# Mutating a minibinder against an HTH gntR-type domain-containing protein

An isoleucine sits on a helix of the target, an HTH gntR-type domain-containing protein, among small residues and positively charged side chains. An 80-residue minibinder is modelled against this patch.

Target sequence: MELIISNSSSKPIYEQITSQIKAQIIAGQLAEGEQLPSIRALANSLRVSAITTKRAYADLESQGFIETVQGKGSFVAGGNKELIREEHLREIEGHLSRAVEAGRDLGLEPAELREMLDLLLDQDE

Starting binder: DSALWDFLEENADLLLEMYRNGDYNDELLLSIFRQAYERFGSDPEYRDLILFFIDDTADILGTESARRIAARFMRRIRNQ

Predicted structure:
């Protein structure tokens, strides 16, 4: 598991950790049942406080992406299909929002944007 | 609650920076632990997180005085 933390990012470090681990789970780079580093091992590796990594793991667990087994560690949770679909839908919504913003900047009518989307959808044969 | 997480994370970052710069002191450590205890220590749902913060901070600092200060606050929290 490789994480890249930026102190110049506008996102808090715990959110950078959470989003990158989540992305690796969704992409299948971290498999169901795979063990994550301990909170302290990850904190040492990233040169951040263990509170920060504990916060990130707590958020991932609360969202259902990981599970903590007392005495064993933290593991990628099973049965993540609905969560993975939900994250992909959020990503799609993000792309659509950016397209709407760009269209607004150019003064496109909503009907023109809908036609553009229809043409793109017809390309998937 | 995000208020507790924000408080602990900000103060953990401050203490880590001071440790790296060689500027840590026991008075600041006492002040931070006292604030954590006074503001959040009465809520049993927050107890384990505050204990984790205190224990981890003492381990990072690694001094005998930091461990002694931490042990006293952890004992007070456990005895509530």
């Amino acid at each position: 598991m490789e994480l890249i933390i930026s102190n110049s990012s506008s996102k808090p470090i715990y959110e950078q950790i959470t989003s990158q681990i989540k992305a690796q789970i969704i992409a299948g780079q971290l498999a169901e049942g795979e063990q994550l580093p301990s909170i302290r091992a990850l904190a040492n590796s990233l040169r951040v406080s263990a509170i920060t990594t504990k916060r990130a793991y707590a958020d991932l667990e609360s969202q259902g992406f990981i599970e903590t087994v007392q005495g064993k560690g933290s593991f990628v949770a099973g049965g993540n299909k609905e969560l993975i679909r939900e994250e992909h839908l959020r990503e799609i919504e993000g792309h659509l929002s950016r397209a709407v913003e760009a269209g607004r900047d150019l003064g496109l009518e909503p009907a023109e944007l809908r036609e553009m989307l229809d043409l793109l959808l017809d390309q998937d044969e | 609650d995000s208020a507790l997480w924000d408080f602990l994370e900000e103060n953990a970052d401050l203490l880590l920076e001071m440790y790296r710069n060689g500027d840590y002191n026991d008075e600041l450590l006492l002040s931070i632990f006292r604030q954590a205890y006074e503001r959040f220590g009465s809520d049993p749902e927050y107890r384990d997180l505050i204990l984790f913060f205190i224990d981890d901070t003492a381990d990072i600092l690694g001094t005998e005085s930091a461990r002694r200060i931490a042990a006293r606050f952890m004992r007070r929290i456990r005895n509530q």

All structures here are computed, and each outcome is a calculated assessment of the interface, not a measurement.

Binder helices 1 and 3 surround that isoleucine, target I51. Every mutation is made in the binder, on the best design so far.

## Design 1: D6T and E9D

Helix 1 takes D to T at position 6 and E to D at position 9. Both original residues form salt bridges with target R55, and E9 also contacts target I51 and hydrogen-bonds to target T52. Predicted affinity falls. The binder cannot be placed reliably, perhaps because threonine lacks the charge and aspartate the reach.

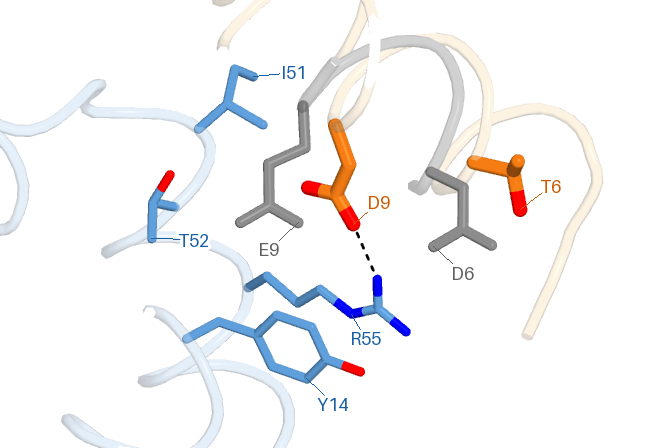
E9D and D6T near target T52 and R55, with old side chains gray, new ones orange and target residues blue. Each close-up shows one of several predicted models, with close polar atoms joined by dashes; some don't hold up in repeat predictions, and the text doesn't count them.

## Design 2: A12G and Y37L

A to G at position 12 removes a methyl group lying against target I51, while Y to L at position 37 alters helix 2, which makes no lasting contact there. Predicted affinity is about unchanged, and the starting design stays. G12 grazes target S49, and the methyl appears dispensable.

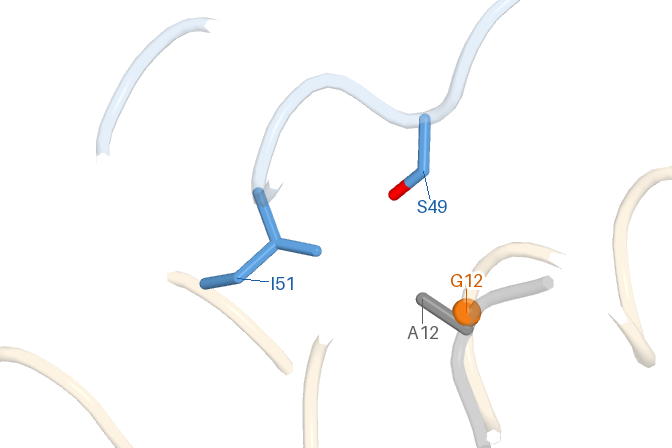
A12G beside target S49 and I51.

## Design 3: L8F and E9K

L to F at position 8 enlarges a contact with target I51, and E to K at position 9 reverses the charge facing target R55. The modelled interaction gets much weaker, with no dependable binding arrangement. Repulsion between lysine and arginine is plausible, though the ring may also crowd the site.

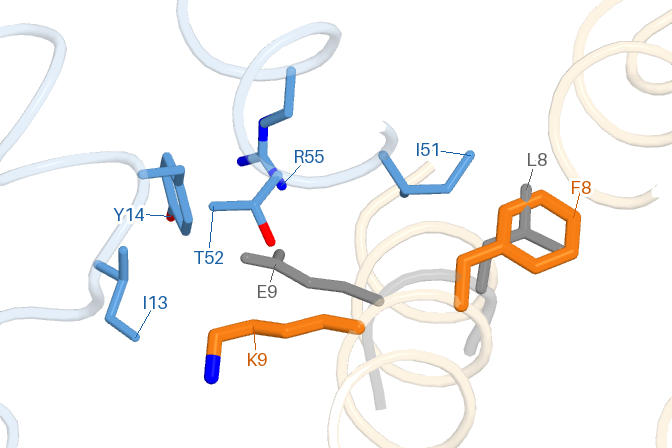
E9K and L8F with target I51, T52 and R55.

## Design 4: S2D and E9Y

S to D at position 2, at the fringe of target R55, accompanies E to Y at position 9, which replaces that arginine's salt-bridge partner. This design comes out far behind in the prediction. Its placement is uncertain, possibly because a bulky, neutral ring cannot stand in for glutamate.

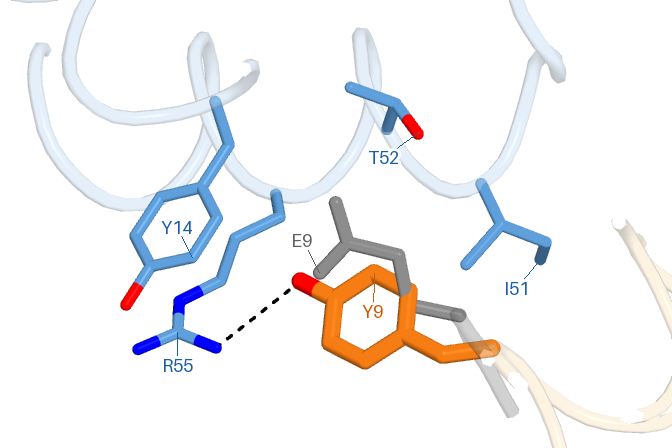
E9Y with target I51, T52 and R55.

## Design 5: L8I and A12S

Both L to I at position 8 and A to S at position 12 alter residues resting against target I51. Predicted affinity decreases, and the new contacts are unresolved. Branching near the backbone or an added hydroxyl may fit this nonpolar spot poorly.

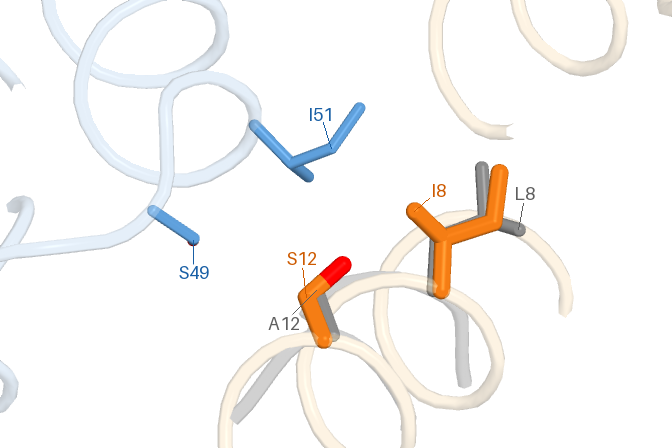
A12S and L8I beside target S49 and I51.

## Design 6: D1S and S42G

D to S at position 1 and S to G at position 42 change loop residues with no consistent target contact. The design comes out ahead in the prediction, and both mutations carry forward. Neither new residue engages the target, so their contacts do not explain the gain.

In this model, binder A12 only brushes target S49, binder L16 rests against that serine, and binder F52 and D55 reach target R40.

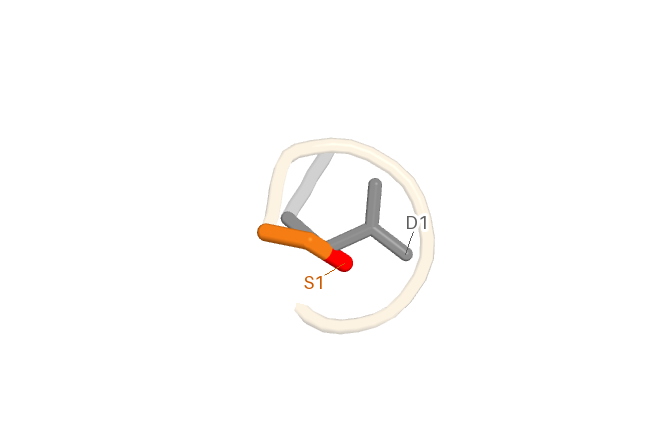
D1S, with no target residue near enough to draw.

## Design 7: L8I and F52D

L to I at position 8, beside target I51, is paired with F to D at position 52 in helix 3, where the ring lies against target R40, A50, I51 and K54. The pair is predicted to destabilize the complex greatly. No reliable arrangement emerges, probably because a small acid cannot cover the ring's nonpolar footprint, though I8 may contribute.

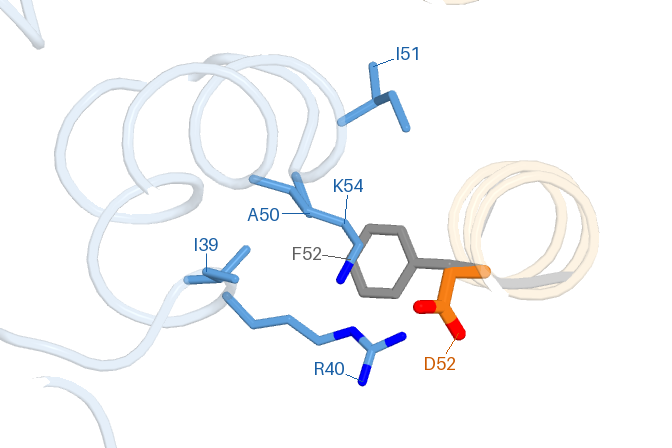
F52D laid onto the earlier pose, near target R40, A50, I51 and K54.

## Design 8: A12V and L49S

A to V at position 12 adds bulk near target S49, and L to S at position 49 shortens a helix 3 side chain lying along target K54. Predicted affinity falls sharply.

Binder V12 only skims target I51, as the new serine does target K54. Binder F52 gains target I39, but binder L8 and E9 lose their packing against target I51 and T52, respectively. Leucine may be needed to cover the lysine's carbon chain, or valine may displace helix 1.

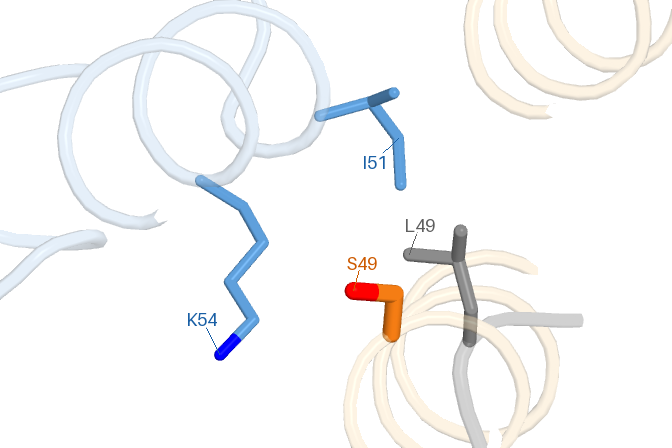
L49S beside target I51 and K54.

## Design 9: A12N and F53I

A to N at position 12, marginally touching target S49, comes with F to I at position 53, which removes a ring from target I51. The modelled interaction becomes far weaker, and the binder has no settled position. Lost aromatic cover or a polar amide near the nonpolar patch could be responsible.

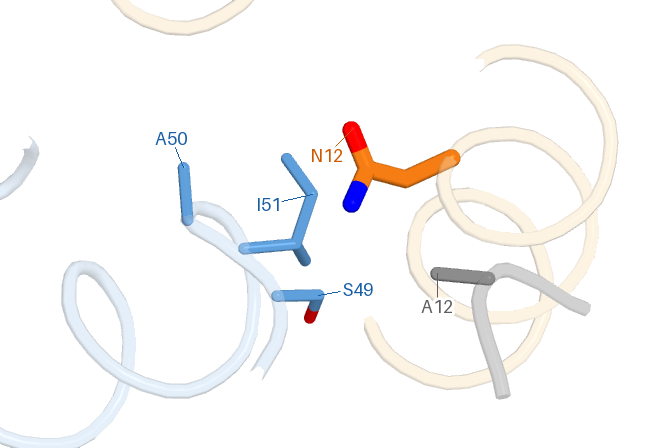
A12N with target S49, A50 and I51.

## Design 10: L8Y and D56T

The mutations are L to Y at position 8, against target I51, and D to T at position 56, which lightly touches target R40 and A50. Predicted affinity decreases steeply. The geometry is uncertain, but tyrosine may be too large for the leucine's space.

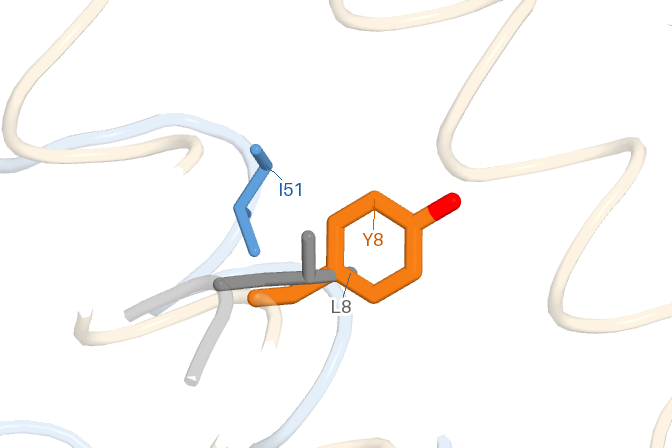
L8Y beside target I51.

## Design 11: W5F and E9D

W to F at position 5 shrinks a ring spanning target I51, K54, R55 and A58. E to D at position 9 shortens the link to target T52 and R55. In the prediction, this design lands far behind and lacks a trustworthy placement. Keeping the chemical class is apparently not enough when reach is lost.

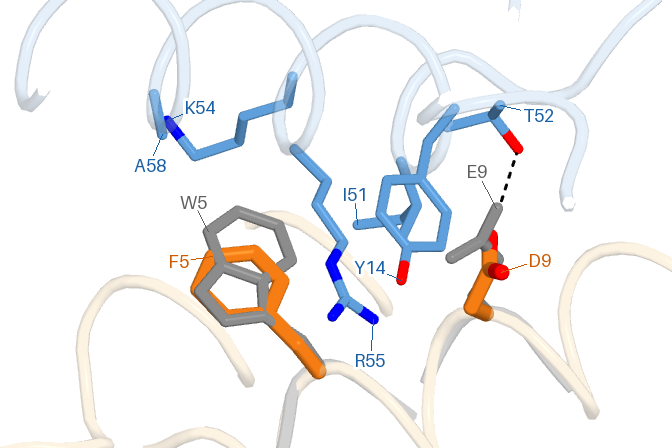
E9D and W5F with target I51, T52, K54, R55 and A58.

## Design 12: A12L and D56S

A to L at position 12 and D to S at position 56 alter glancing contacts, the former with target S49 and the latter with target R40 and A50. A large fall in predicted affinity follows. L12 grazes target S49 and I51, and S56 grazes target R40 and I51. Binder L8 and E9 lose the same packing as in design 8, suggesting that bulk at position 12 shifts helix 1.

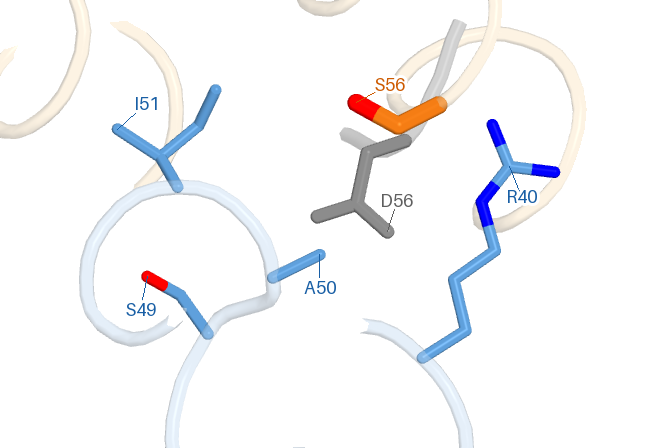
D56S with target R40, S49, A50 and I51.

## Design 13: A12M and F52L

A to M at position 12 lengthens the side chain near target S49, while F to L at position 52 removes the ring over target R40, A50, I51 and K54. The complex is predicted to be much less stable.

M12 settles against target S49, and L52 keeps the ring's partners except target R40. Packing also disappears between binder E9 and target T52, and between binder L49 and target K54. Either mutation could be loosening the wider fit.

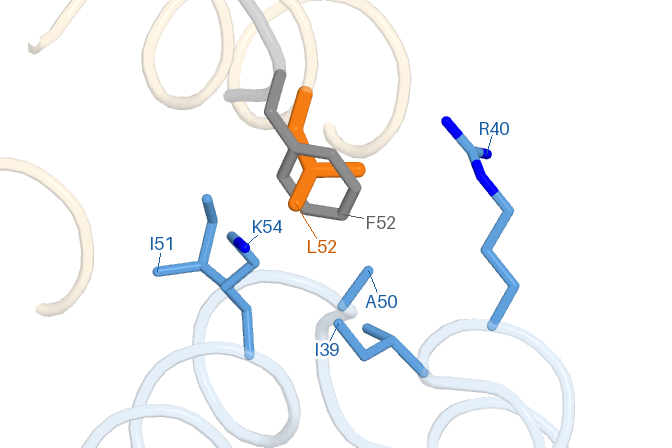
F52L with target R40, A50, I51 and K54.

## Design 14: S2D and E9S

S to D at position 2, near target R55, joins E to S at position 9, which removes the acid linking target T52 and R55. The modelled interaction weakens. The binder adopts a different pose, with D2 pairing with target R40 and S9 hydrogen-bonding to target K54. E9 may therefore help set the orientation.

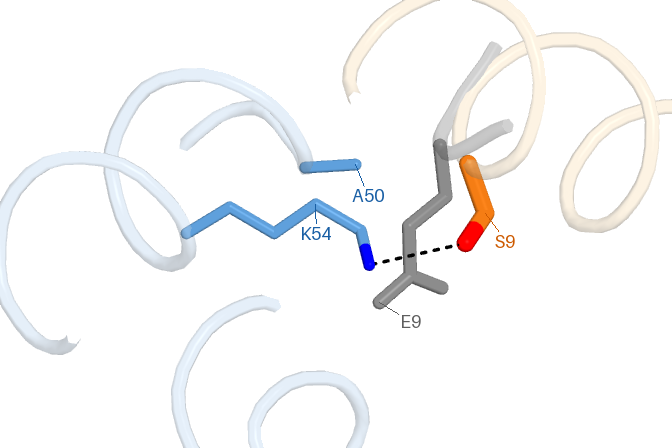
E9S near target A50 and K54, with the old binder laid onto the new pose.

## Design 15: F52E and D56H

F to E at position 52 replaces the ring covering target I51 and its neighbours, and D to H at position 56 alters a faint contact with target R40 and A50. Predicted affinity drops heavily, with no clear docking arrangement. Burying an acid against nonpolar surface is a likely cost.

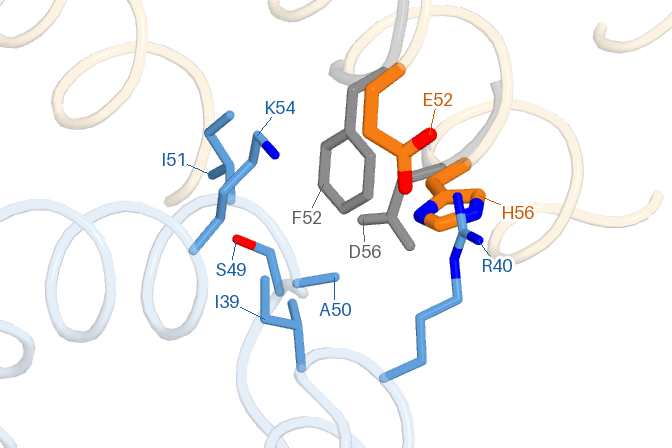
F52E and D56H laid onto the earlier pose, near target R40, A50 and I51.

## Design 16: L16H and D55Y

L to H at position 16 changes a contact with target S49, and D to Y at position 55 replaces a salt bridge to target R40. The design comes out behind in the prediction. H16 hardly reaches the serine, while Y55 lies against the arginine. That packing may not repay the lost charge pair and leucine contact.

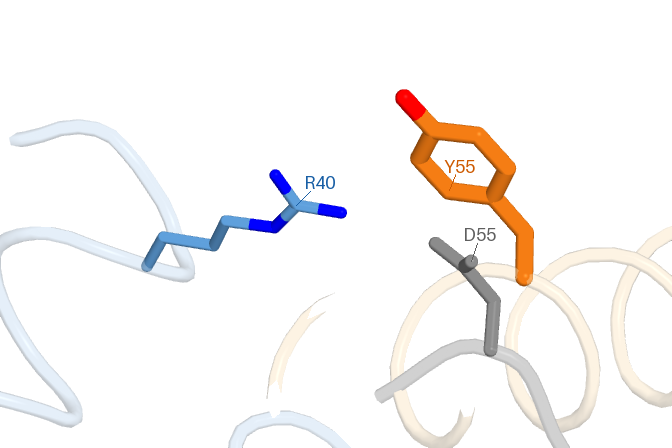
D55Y beside target R40.

## Design 17: W5D and F52L

W to D at position 5 and F to L at position 52 remove rings that both contact target I51 and K54. The modelled interaction weakens greatly, and the binder's location is unresolved. Too little nonpolar surface probably remains to seat the helices.

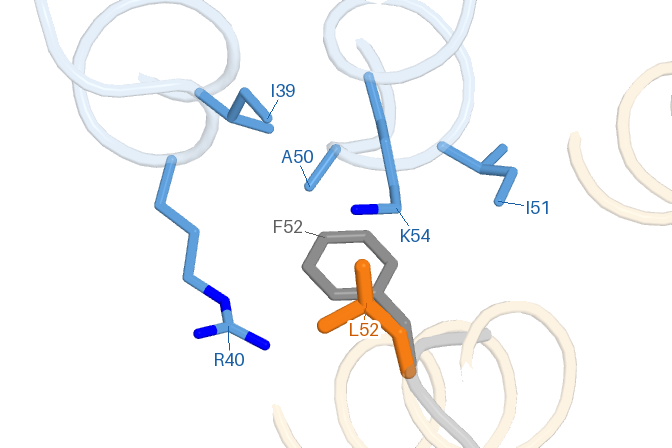
F52L laid onto the earlier pose, near target A50, I51 and K54.

## Design 18: A12G and D56W

A to G at position 12 trims the residue brushing target S49, and D to W at position 56 enlarges the one skimming target R40 and A50. Predicted affinity rises, and both mutations carry forward.

G12 still only grazes the serine, but W56 spreads across target R40, S49 and A50. Binder L16, R20 and F52 gain packing against target V48, R47 and I39, respectively. Tryptophan plausibly fills unused space while glycine allows a closer approach, though neither is tested alone.

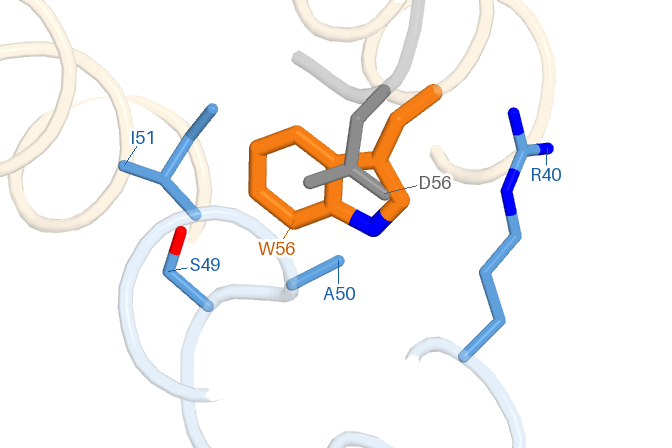
D56W with target R40, S49, A50 and I51.

## Design 19: S2E and Y46H

S to E at position 2 alters a slight contact with target R55, and Y to H at position 46 changes a helix 3 residue with no regular target partner. Predicted affinity holds about level, so neither is kept. E2 forms a salt bridge with target R55, perhaps adding little because binder D6 and E9 already pair with it.

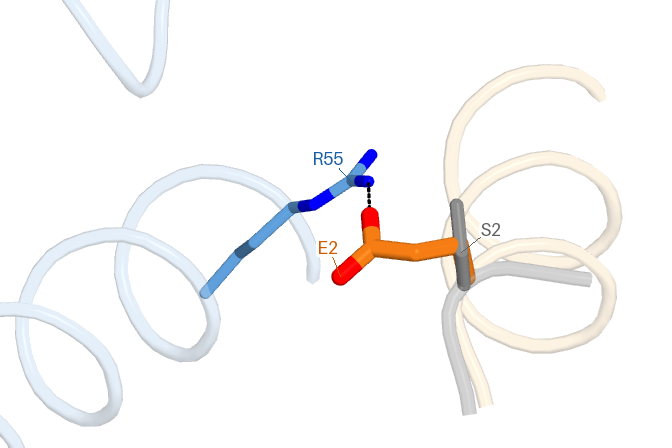
S2E beside target R55.

## The final design and what the target wants

Design 18 is the overall best, far ahead of the start in the prediction and with a confidently modelled interface. It carries D to S at position 1, A to G at position 12, S to G at position 42 and D to W at position 56.

Final binder: SSALWDFLEENGDLLLEMYRNGDYNDELLLSIFRQAYERFGGDPEYRDLILFFIDWTADILGTESARRIAARFMRRIRNQ

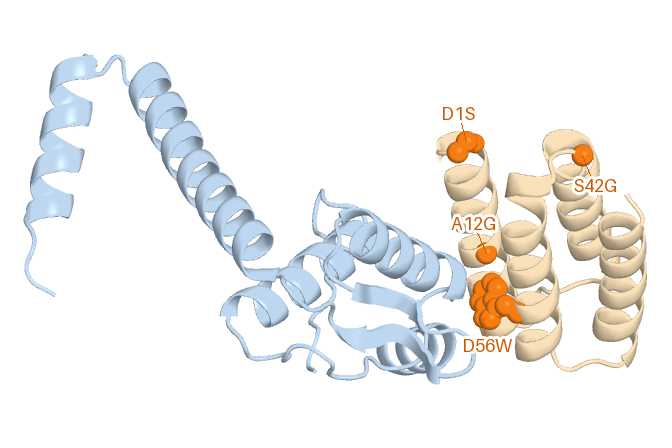
The final complex, with the target pale blue, the binder pale orange and side chains that differ from the start as orange spheres.

The predictions favor a nonpolar enclosure for target I51 and the carbon chain of target K54, built from binder aromatics W5, F52 and F53 and leucines L8 and L49. They also favor tryptophan at binder position 56 together with glycine at 12, while binder L16 and R20 meet the target's loop.

Around this core, the favored binder offers acids to the target's arginines: D6 and E9 to target R55, and D55 and D59 to target R40. Glutamate at position 9 also reaches target T52.

Since the mutations come in pairs, individual costs are inferred. Still, the predictions argue against replacing binder L8 or E9, shrinking the core rings or swapping them for acids, and putting anything larger than alanine at position 12.